Side-chain choices in a minibinder for a bacterial glycosyltransferase-like domain

The target is a bacterial protein containing a glycosyltransferase subfamily 4-like N-terminal domain, and the sequence used here may cover just one domain of it. The site is formed mainly by helices and their neighboring loops, and it mixes nonpolar side chains with lysines and arginines.

Target sequence: MKILIDARLYGLENAGLGRYVMNLVRQLQKLDSENKYTVLLRKKYFNSLKFSKNWQKILADYSHYSLAEQTNLPRIIANQSPDLVHFPHFNVPLAFRGKYVVTIHDILMHKQKGKEATTLSLPKYLIKRAGYKMVFTKAVRGATKIIVPSHFVKKEIVDSYRLDPNKVTVIYEGVGL

The starting design is a helical minibinder of 85 residues: SSFDNWEEDSIRAFLEALDALQDALDFIREQLREARADGDEERYRKWADYAEQVMQILEIVEENGVPERVRRVVRRLAAEAEGLL

Modelled complex:
């Protein structure tokens, strides 16, 4: 099976999400020698990272929440013809039409909100809020399976989107893995 | 398509996001009117760029299949954003 992972958040500078991606890629290399993996990487890590022989890396140097991401990422993924895509963050391109699994770490972005907006920046804030909401809704509704780190997050997303609980799987992140 | 069988709560969440885009377009419209009245071409271009961004987002959403209730609103807002330009 050909699996593509959007690993653009790889790296400690991306805090908890970066650590999640780093651990995911490391553990899959150890545990799964049967599938073929493709990872999307930002420029910072593309040349320095080395992977197992059943893995390949593709440069996809697009920042999250950019229009360039929305237009280019679906094309890059389609060119790889993956059987499954893993988005380790809710940031699933609206134009993506393939089979995927998404990891939802929390829904705190639904709660944090107008604190940083000012009158001079209001339309920019509203555009970003709307984009976030549409992307998150797509990510949740279009996924074959949703991975969450706890039963608390599972309950919140199942309740908020009235999802079939069987669509949502709890996978705890190991400490020090 | 991945959107064909949206639940009502997901449709409502998407419509709320589109309401926020409508609010943004209303604000942009006023800014464009003021920039034109003042003859401020730099201000006008800045706010026209925001309208263009809204239009591009809405076009991406429409091209990727949404329920008819959502598509109707997307088309209306995209036409409104285009009309500001």
């Amino acid at each position: 099976m050909k699996i593509l992972i959007d690993a653009r958040l790889y790296g400690l500078e991306n805090a908890g999400l970066g650590r999640y991606v780093m651990n995911l890629v490391r553990q899959l290399q150890k545990l799964d020698s049967e599938n073929k993996y493709t990872v999307l990487l930002r420029k910072k890590y593309f040349n320095s990272l080395k992977f197992s022989k059943n893995w390949q890396k593709i440069l996809a140097d697009y920042s999250h929440y950019s229009l360039a991401e929305q237009t280019n990422l679906p094309r890059i993924i389609a060119n790889q013809s993956p059987d499954l895509v893993h988005f380790p963050h809710f940031n699933v391109p609206l134009a993506f039409r393939g089979k995927y699994v998404v990891t939802i770490h929390d829904i705190l972005m639904h709660k944090q909100k107008g604190k940083e907006a000012t009158t001079l920046s209001l339309p920019k804030y509203l555009i970003k809020r709307a984009g976030y909401k549409m992307v998150f809704t797509k990510a949740v509704r279009g996924a074959t399976k949703i991975i969450v780190p706890s039963h608390f997050v599972k309950k919140e997303i199942v309740d908020s989107y009235r999802l079939d609980p069987n669509k949502v799987t709890v996978i705890y992140e190991g400490v020090g893995l | 398509s991945s959107f064909d069988n949206w639940e009502e709560d997901s449709i409502r969440a998407f419509l709320e996001a589109l309401d926020a885009l409508q609010d943004a377009l209303d604000f942009i419209r006023e800014q464009l009117r003021e920039a034109r009245a003042d003859g401020d071409e730099e201000r006008y271009r800045k706010w026209a760029d925001y309208a263009e961004q809204v239009m591009q987002i809405l076009e991406i959403v429409e091209e990727n299949g949404v329920p008819e209730r959502v598509r109707r609103v997307v088309r209306r807002l995209a036409a409104e954003a285009e009309g500001l330009l």

All structures here are computed, and every stated effect on binding comes from a calculated interface score rather than a measurement. Each mutant adds one substitution to the current lead, the best design so far, and is compared with it. The first lead is the starting design, which cannot be placed on the target with confidence.

E16W replaces a glutamate in the binder's first helix with a large aromatic side chain, and the mutant is inferior by the score. Neither version has a dependable position on the target, so contacts cannot explain the difference.

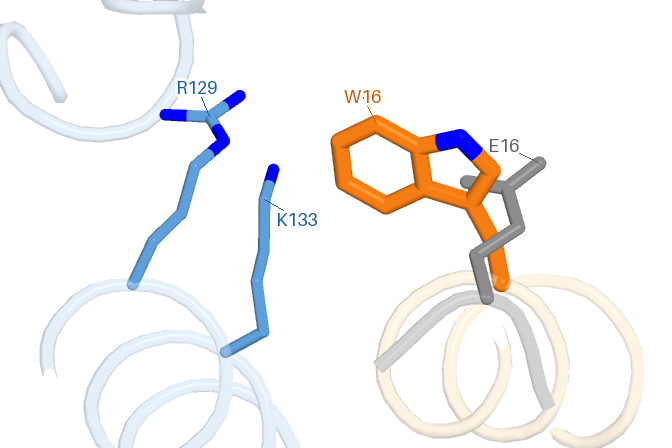
Binder substitution E16W, with the old side chain in gray, the new one in orange and target residues R129 and K133 in blue. Dashes in these pictures mark polar contacts in a single prediction; the text goes by what most predictions agree on, which may be fewer bonds.

F14A, in the same helix, is predicted to be harmful. Alanine removes a ring that could supply nonpolar packing, but with both complexes uncertain, this explanation rests on general chemistry alone.

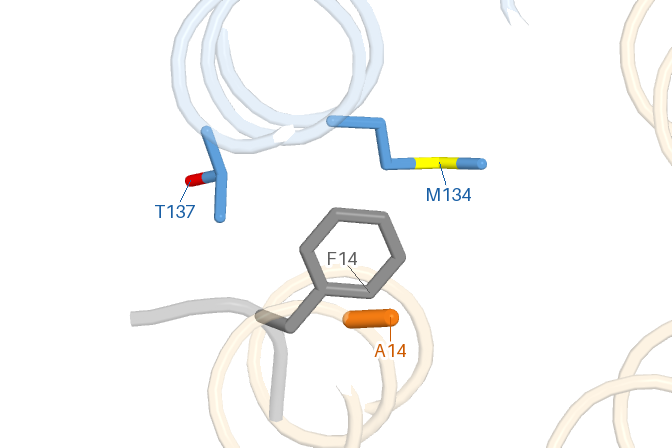
Binder substitution F14A, shown with target residues M134 and T137.

With S10R, also in the first helix, predicted binding is reduced. A small polar side chain becomes long and positively charged. The binder's placement remains unresolved, so no particular contact can be blamed.

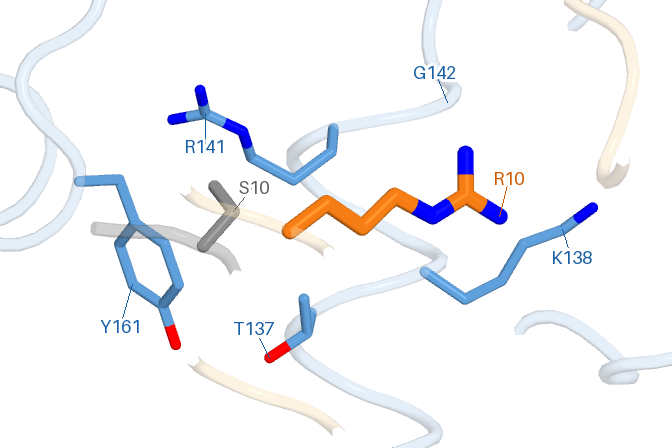
Binder substitution S10R, shown with target residues T137, K138, R141, G142 and Y161.

A24G gives a mutant that is inferior by the score. Glycine removes a methyl group from the first helix and generally makes helices less stable, though there are no reliable contacts to test either explanation. The starting design remains the current lead.

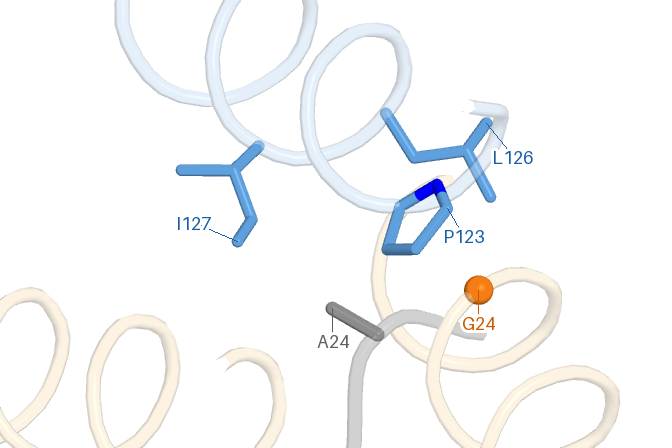
Binder substitution A24G, shown with target residues P123, L126 and I127.

F27E exchanges a ring for a carboxylate farther along the first helix, and predicted binding is improved. The binder now takes a well-defined position, in which its E27 only grazes target L122 and P123. So light a contact does not explain the gain. One possibility is that the bulky phenylalanine hinders this arrangement. The mutant becomes the current lead.

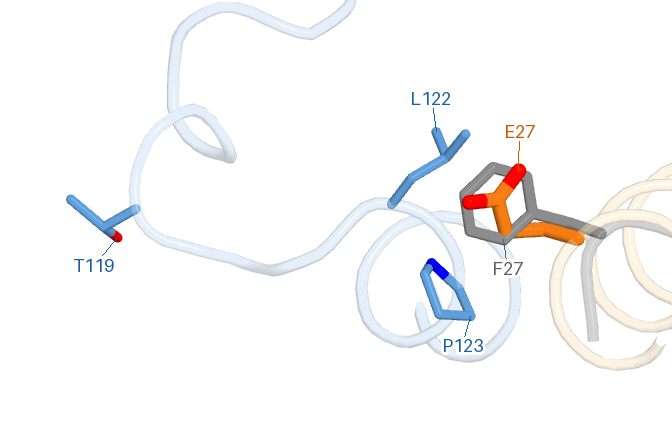
Binder substitution F27E, shown with target residues T119, L122 and P123.

D9E lengthens an acidic side chain in the first helix and leaves predicted binding essentially unchanged. Aspartate and glutamate both form salt bridges with target R141 and R162. Arginines are long and flexible, which may explain why they accept a negative charge at either reach. The current lead keeps D9.

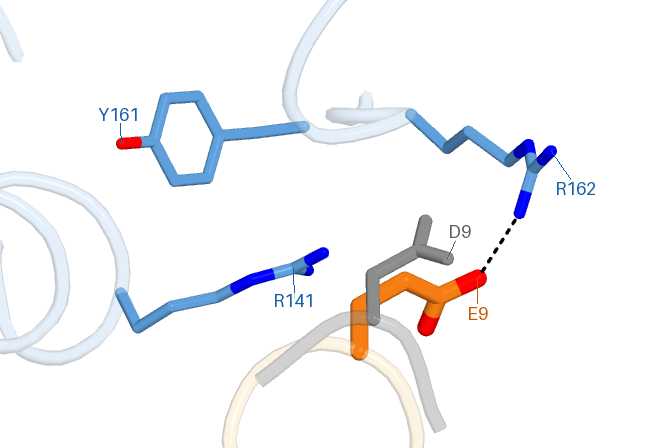
Binder substitution D9E, shown with target residues R141, Y161 and R162.

S10D, at the next position, is predicted to be harmful. In the current lead, S10 forms a hydrogen bond with target R141, whereas the mutant has no trustworthy placement. An acid beside an arginine looks attractive, yet both aspartate and arginine fare worse than serine here. The position may need a small, uncharged side chain, and S10 stays.

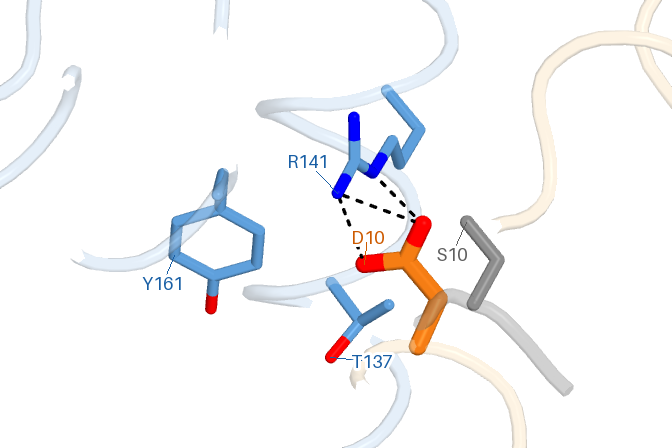
Binder substitution S10D, shown with target residues T137, R141 and Y161.

With E16Y, predicted binding is greatly reduced. Binder E16 forms a salt bridge with target K133, and with tyrosine in its place the whole complex becomes uncertain. Tyrosine, like the tryptophan tried earlier, removes the negative charge and adds a rigid ring. Both results suggest that a flexible acid suits this lysine, although they do not separate charge from shape.

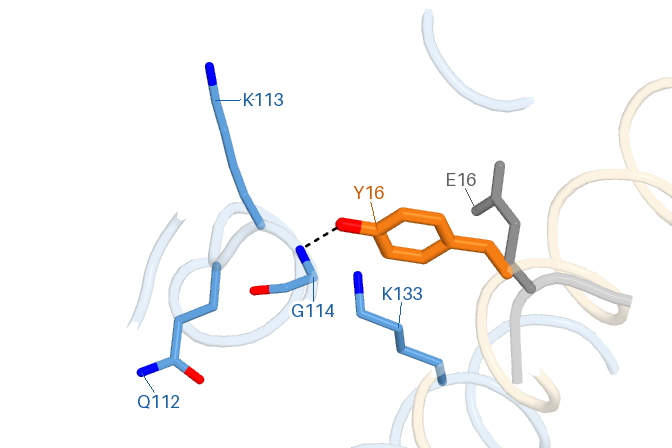
Binder substitution E16Y, shown with target residues Q112, K113, G114 and K133.

A20L enlarges a nonpolar side chain one turn farther along the first helix, and the mutant is far superior by the score. Alanine makes only glancing contact with target L126 and A130, while leucine packs against target R129 and A130. It probably fills space that alanine leaves open, and the hydrocarbon part of an arginine can serve as a packing surface. Elsewhere, binder D4 gains a salt bridge with target R97, and binder N64 loses its packing against target A95. This mutant, carrying F27E and A20L, becomes the current lead.

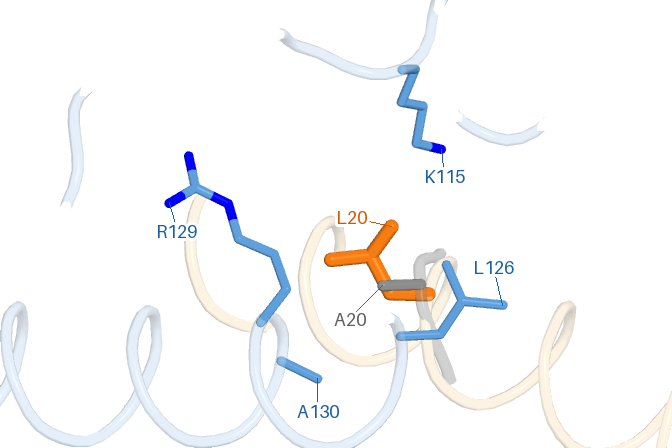
Binder substitution A20L, shown with target residues K115, L126, R129 and A130.

A24F enlarges the alanine another turn along and is predicted to be very harmful. Binder A24 rests against target L126, but the phenylalanine mutant cannot be positioned reliably. Since glycine is also unfavorable, the likely reading is that a methyl group suits this spot and a ring crowds it. An alanine that already fits closely may have little room to grow.

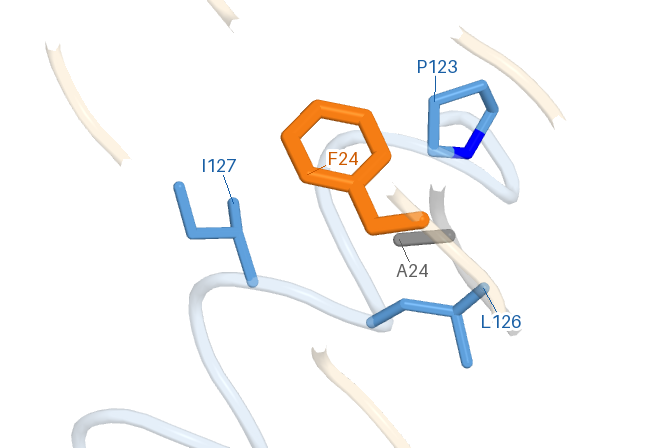
Binder substitution A24F, shown with target residues P123, L126 and I127.

N64A, in the binder's second helix, is predicted to be helpful. Both asparagine and alanine pack against target L94 and make a backbone hydrogen bond to target R97, so neither contact needs the side-chain amide. The neighboring binder residue E63 also gains packing against target A95. A smaller, nonpolar side chain may let the helix settle more comfortably against this target loop. N64A joins F27E and A20L in the current lead.

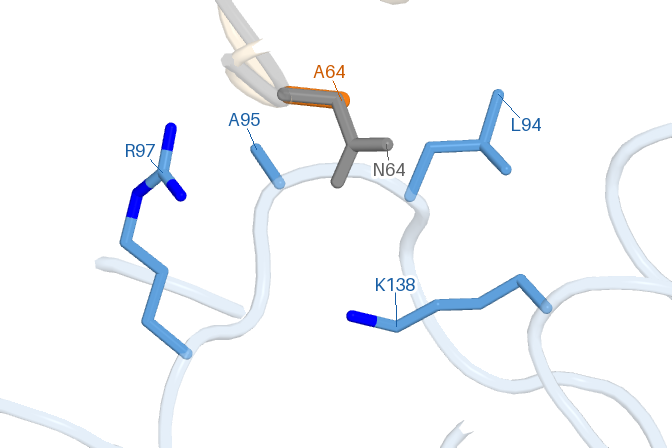
Binder substitution N64A, shown with target residues L94, A95, R97 and K138.

L21F, back in the first helix, is inferior by the score. Leucine lies against target I127 and A130, and phenylalanine keeps these partners while also reaching M134. Binder S2 gains a hydrogen bond to the backbone of target R141, but binder E63 loses its packing against target A95. The ring may shift the binder as a whole, though the contacts give no clear cause. Added contacts do not guarantee a better fit, and L21 stays.

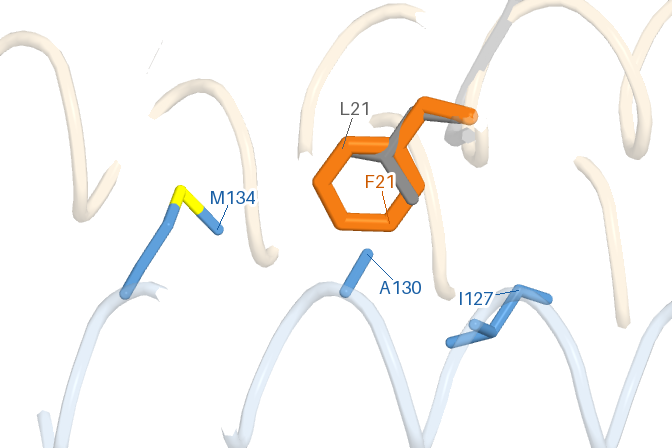
Binder substitution L21F, shown with target residues I127, A130 and M134.

After E63N in the second helix, predicted binding is about the same. Glutamate packs against target A95 and makes a backbone hydrogen bond to target R97, whereas asparagine merely brushes A95. Binder A64 now packs against that alanine, while binder I60 loses its packing with target T71. The neighbor's new contact may offset the losses. The current lead keeps E63.

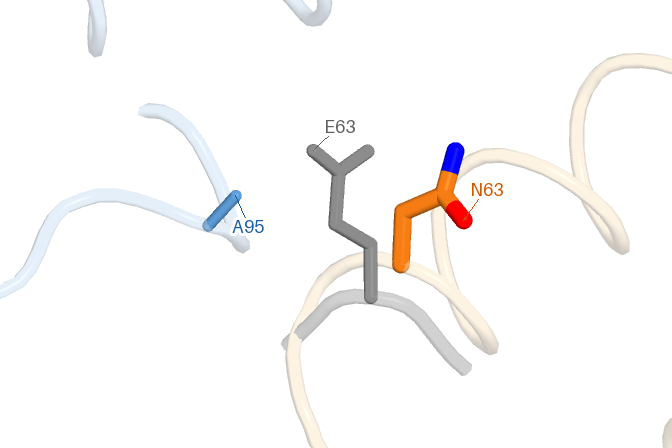
Binder substitution E63N, shown with target residue A95.

I60A shortens a branched side chain in the second helix, and predicted binding is reduced. Isoleucine spans target Q70, T71 and L94, of which alanine reaches only Q70. Binder E63 also loses its packing against target A95. The bulk of isoleucine appears useful for bridging a target helix and the adjacent loop, and I60 is retained.

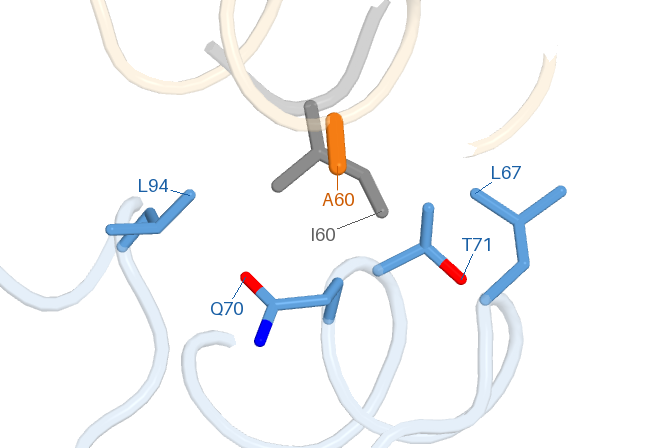
Binder substitution I60A, shown with target residues L67, Q70, T71 and L94.

F3L, in the loop at the binder's N terminus, is predicted to be harmless. Phenylalanine lies across target T137, K138, R141 and G142, while leucine packs only against K138. The lost contacts cost nothing evident, which suggests that this ring contributes less than its footprint implies. With no gain either, the current lead keeps F3.

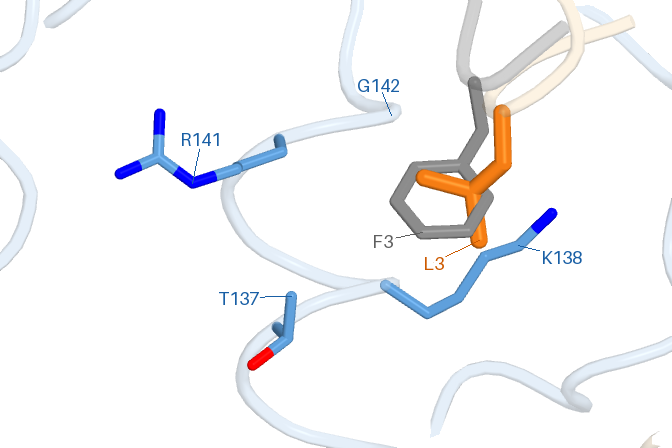
Binder substitution F3L, shown with target residues T137, K138, R141 and G142.

R69E reverses a charge in the binder's third helix, and predicted binding is effectively unchanged. Neither side chain makes a persistent contact with the target. Although the site is rich in positive charge, an extra acid without a partner seems to offer little, and the substitution is not carried forward.

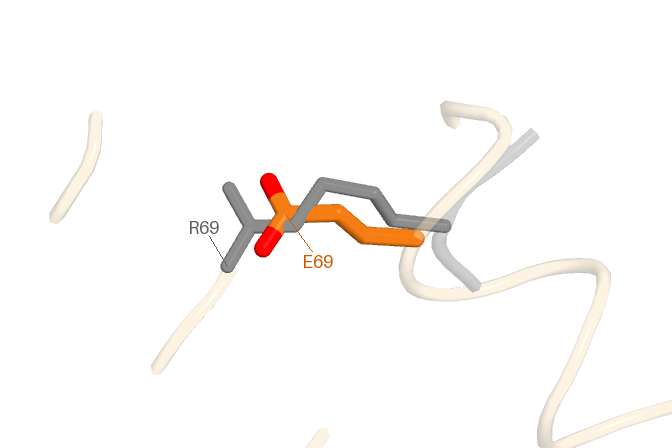
Binder substitution R69E, with no target residue near enough to be drawn.

The best design of the series carries F27E, A20L and N64A. It is far superior to the starting design by the score, and its interface is predicted with confidence.

Final sequence: SSFDNWEEDSIRAFLEALDLLQDALDEIREQLREARADGDEERYRKWADYAEQVMQILEIVEEAGVPERVRRVVRRLAAEAEGLL

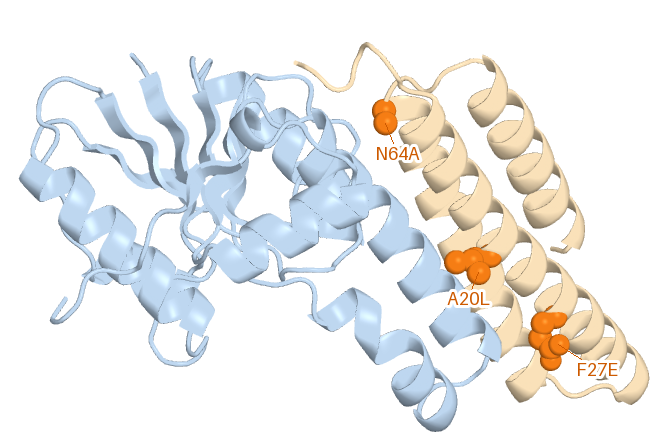
The whole final complex, with the target in pale blue, the binder in pale orange and the side chains that differ from the start as orange spheres.

For this target, the predictions favor a first helix whose nonpolar face is closely matched in size to the target surface from L126 to T137. On the binder, that means leucine at 20 against target R129 and A130, leucine at 21 against target I127 and A130, alanine at 24 against target L126, and phenylalanine at 14, which in the final model meets target M134 and T137. In the second helix, they favor a bulky isoleucine at 60 and a small alanine at 64, both touching target L94. Binder A13, A17, W47, Y50, V54, Q56 and V61 add further packing, but their preferences are untested.

Around this packing, the predictions favor acids that face particular basic residues: either aspartate or glutamate at binder position 9 for target R141 and R162, and glutamate at 16 for target K133. Binder D4 and E7 also pair with target R97 and R141, respectively, though neither is varied. Serine is preferred at binder position 10, and glutamate over phenylalanine at 27, while positions 3, 63 and 69 tolerate the substitutions tried. The changes to avoid in the binder, by these predictions, are aromatic rings at 16, 21 and 24, a charge at 10, glycine at 24, and trimming F14 or I60 to alanine.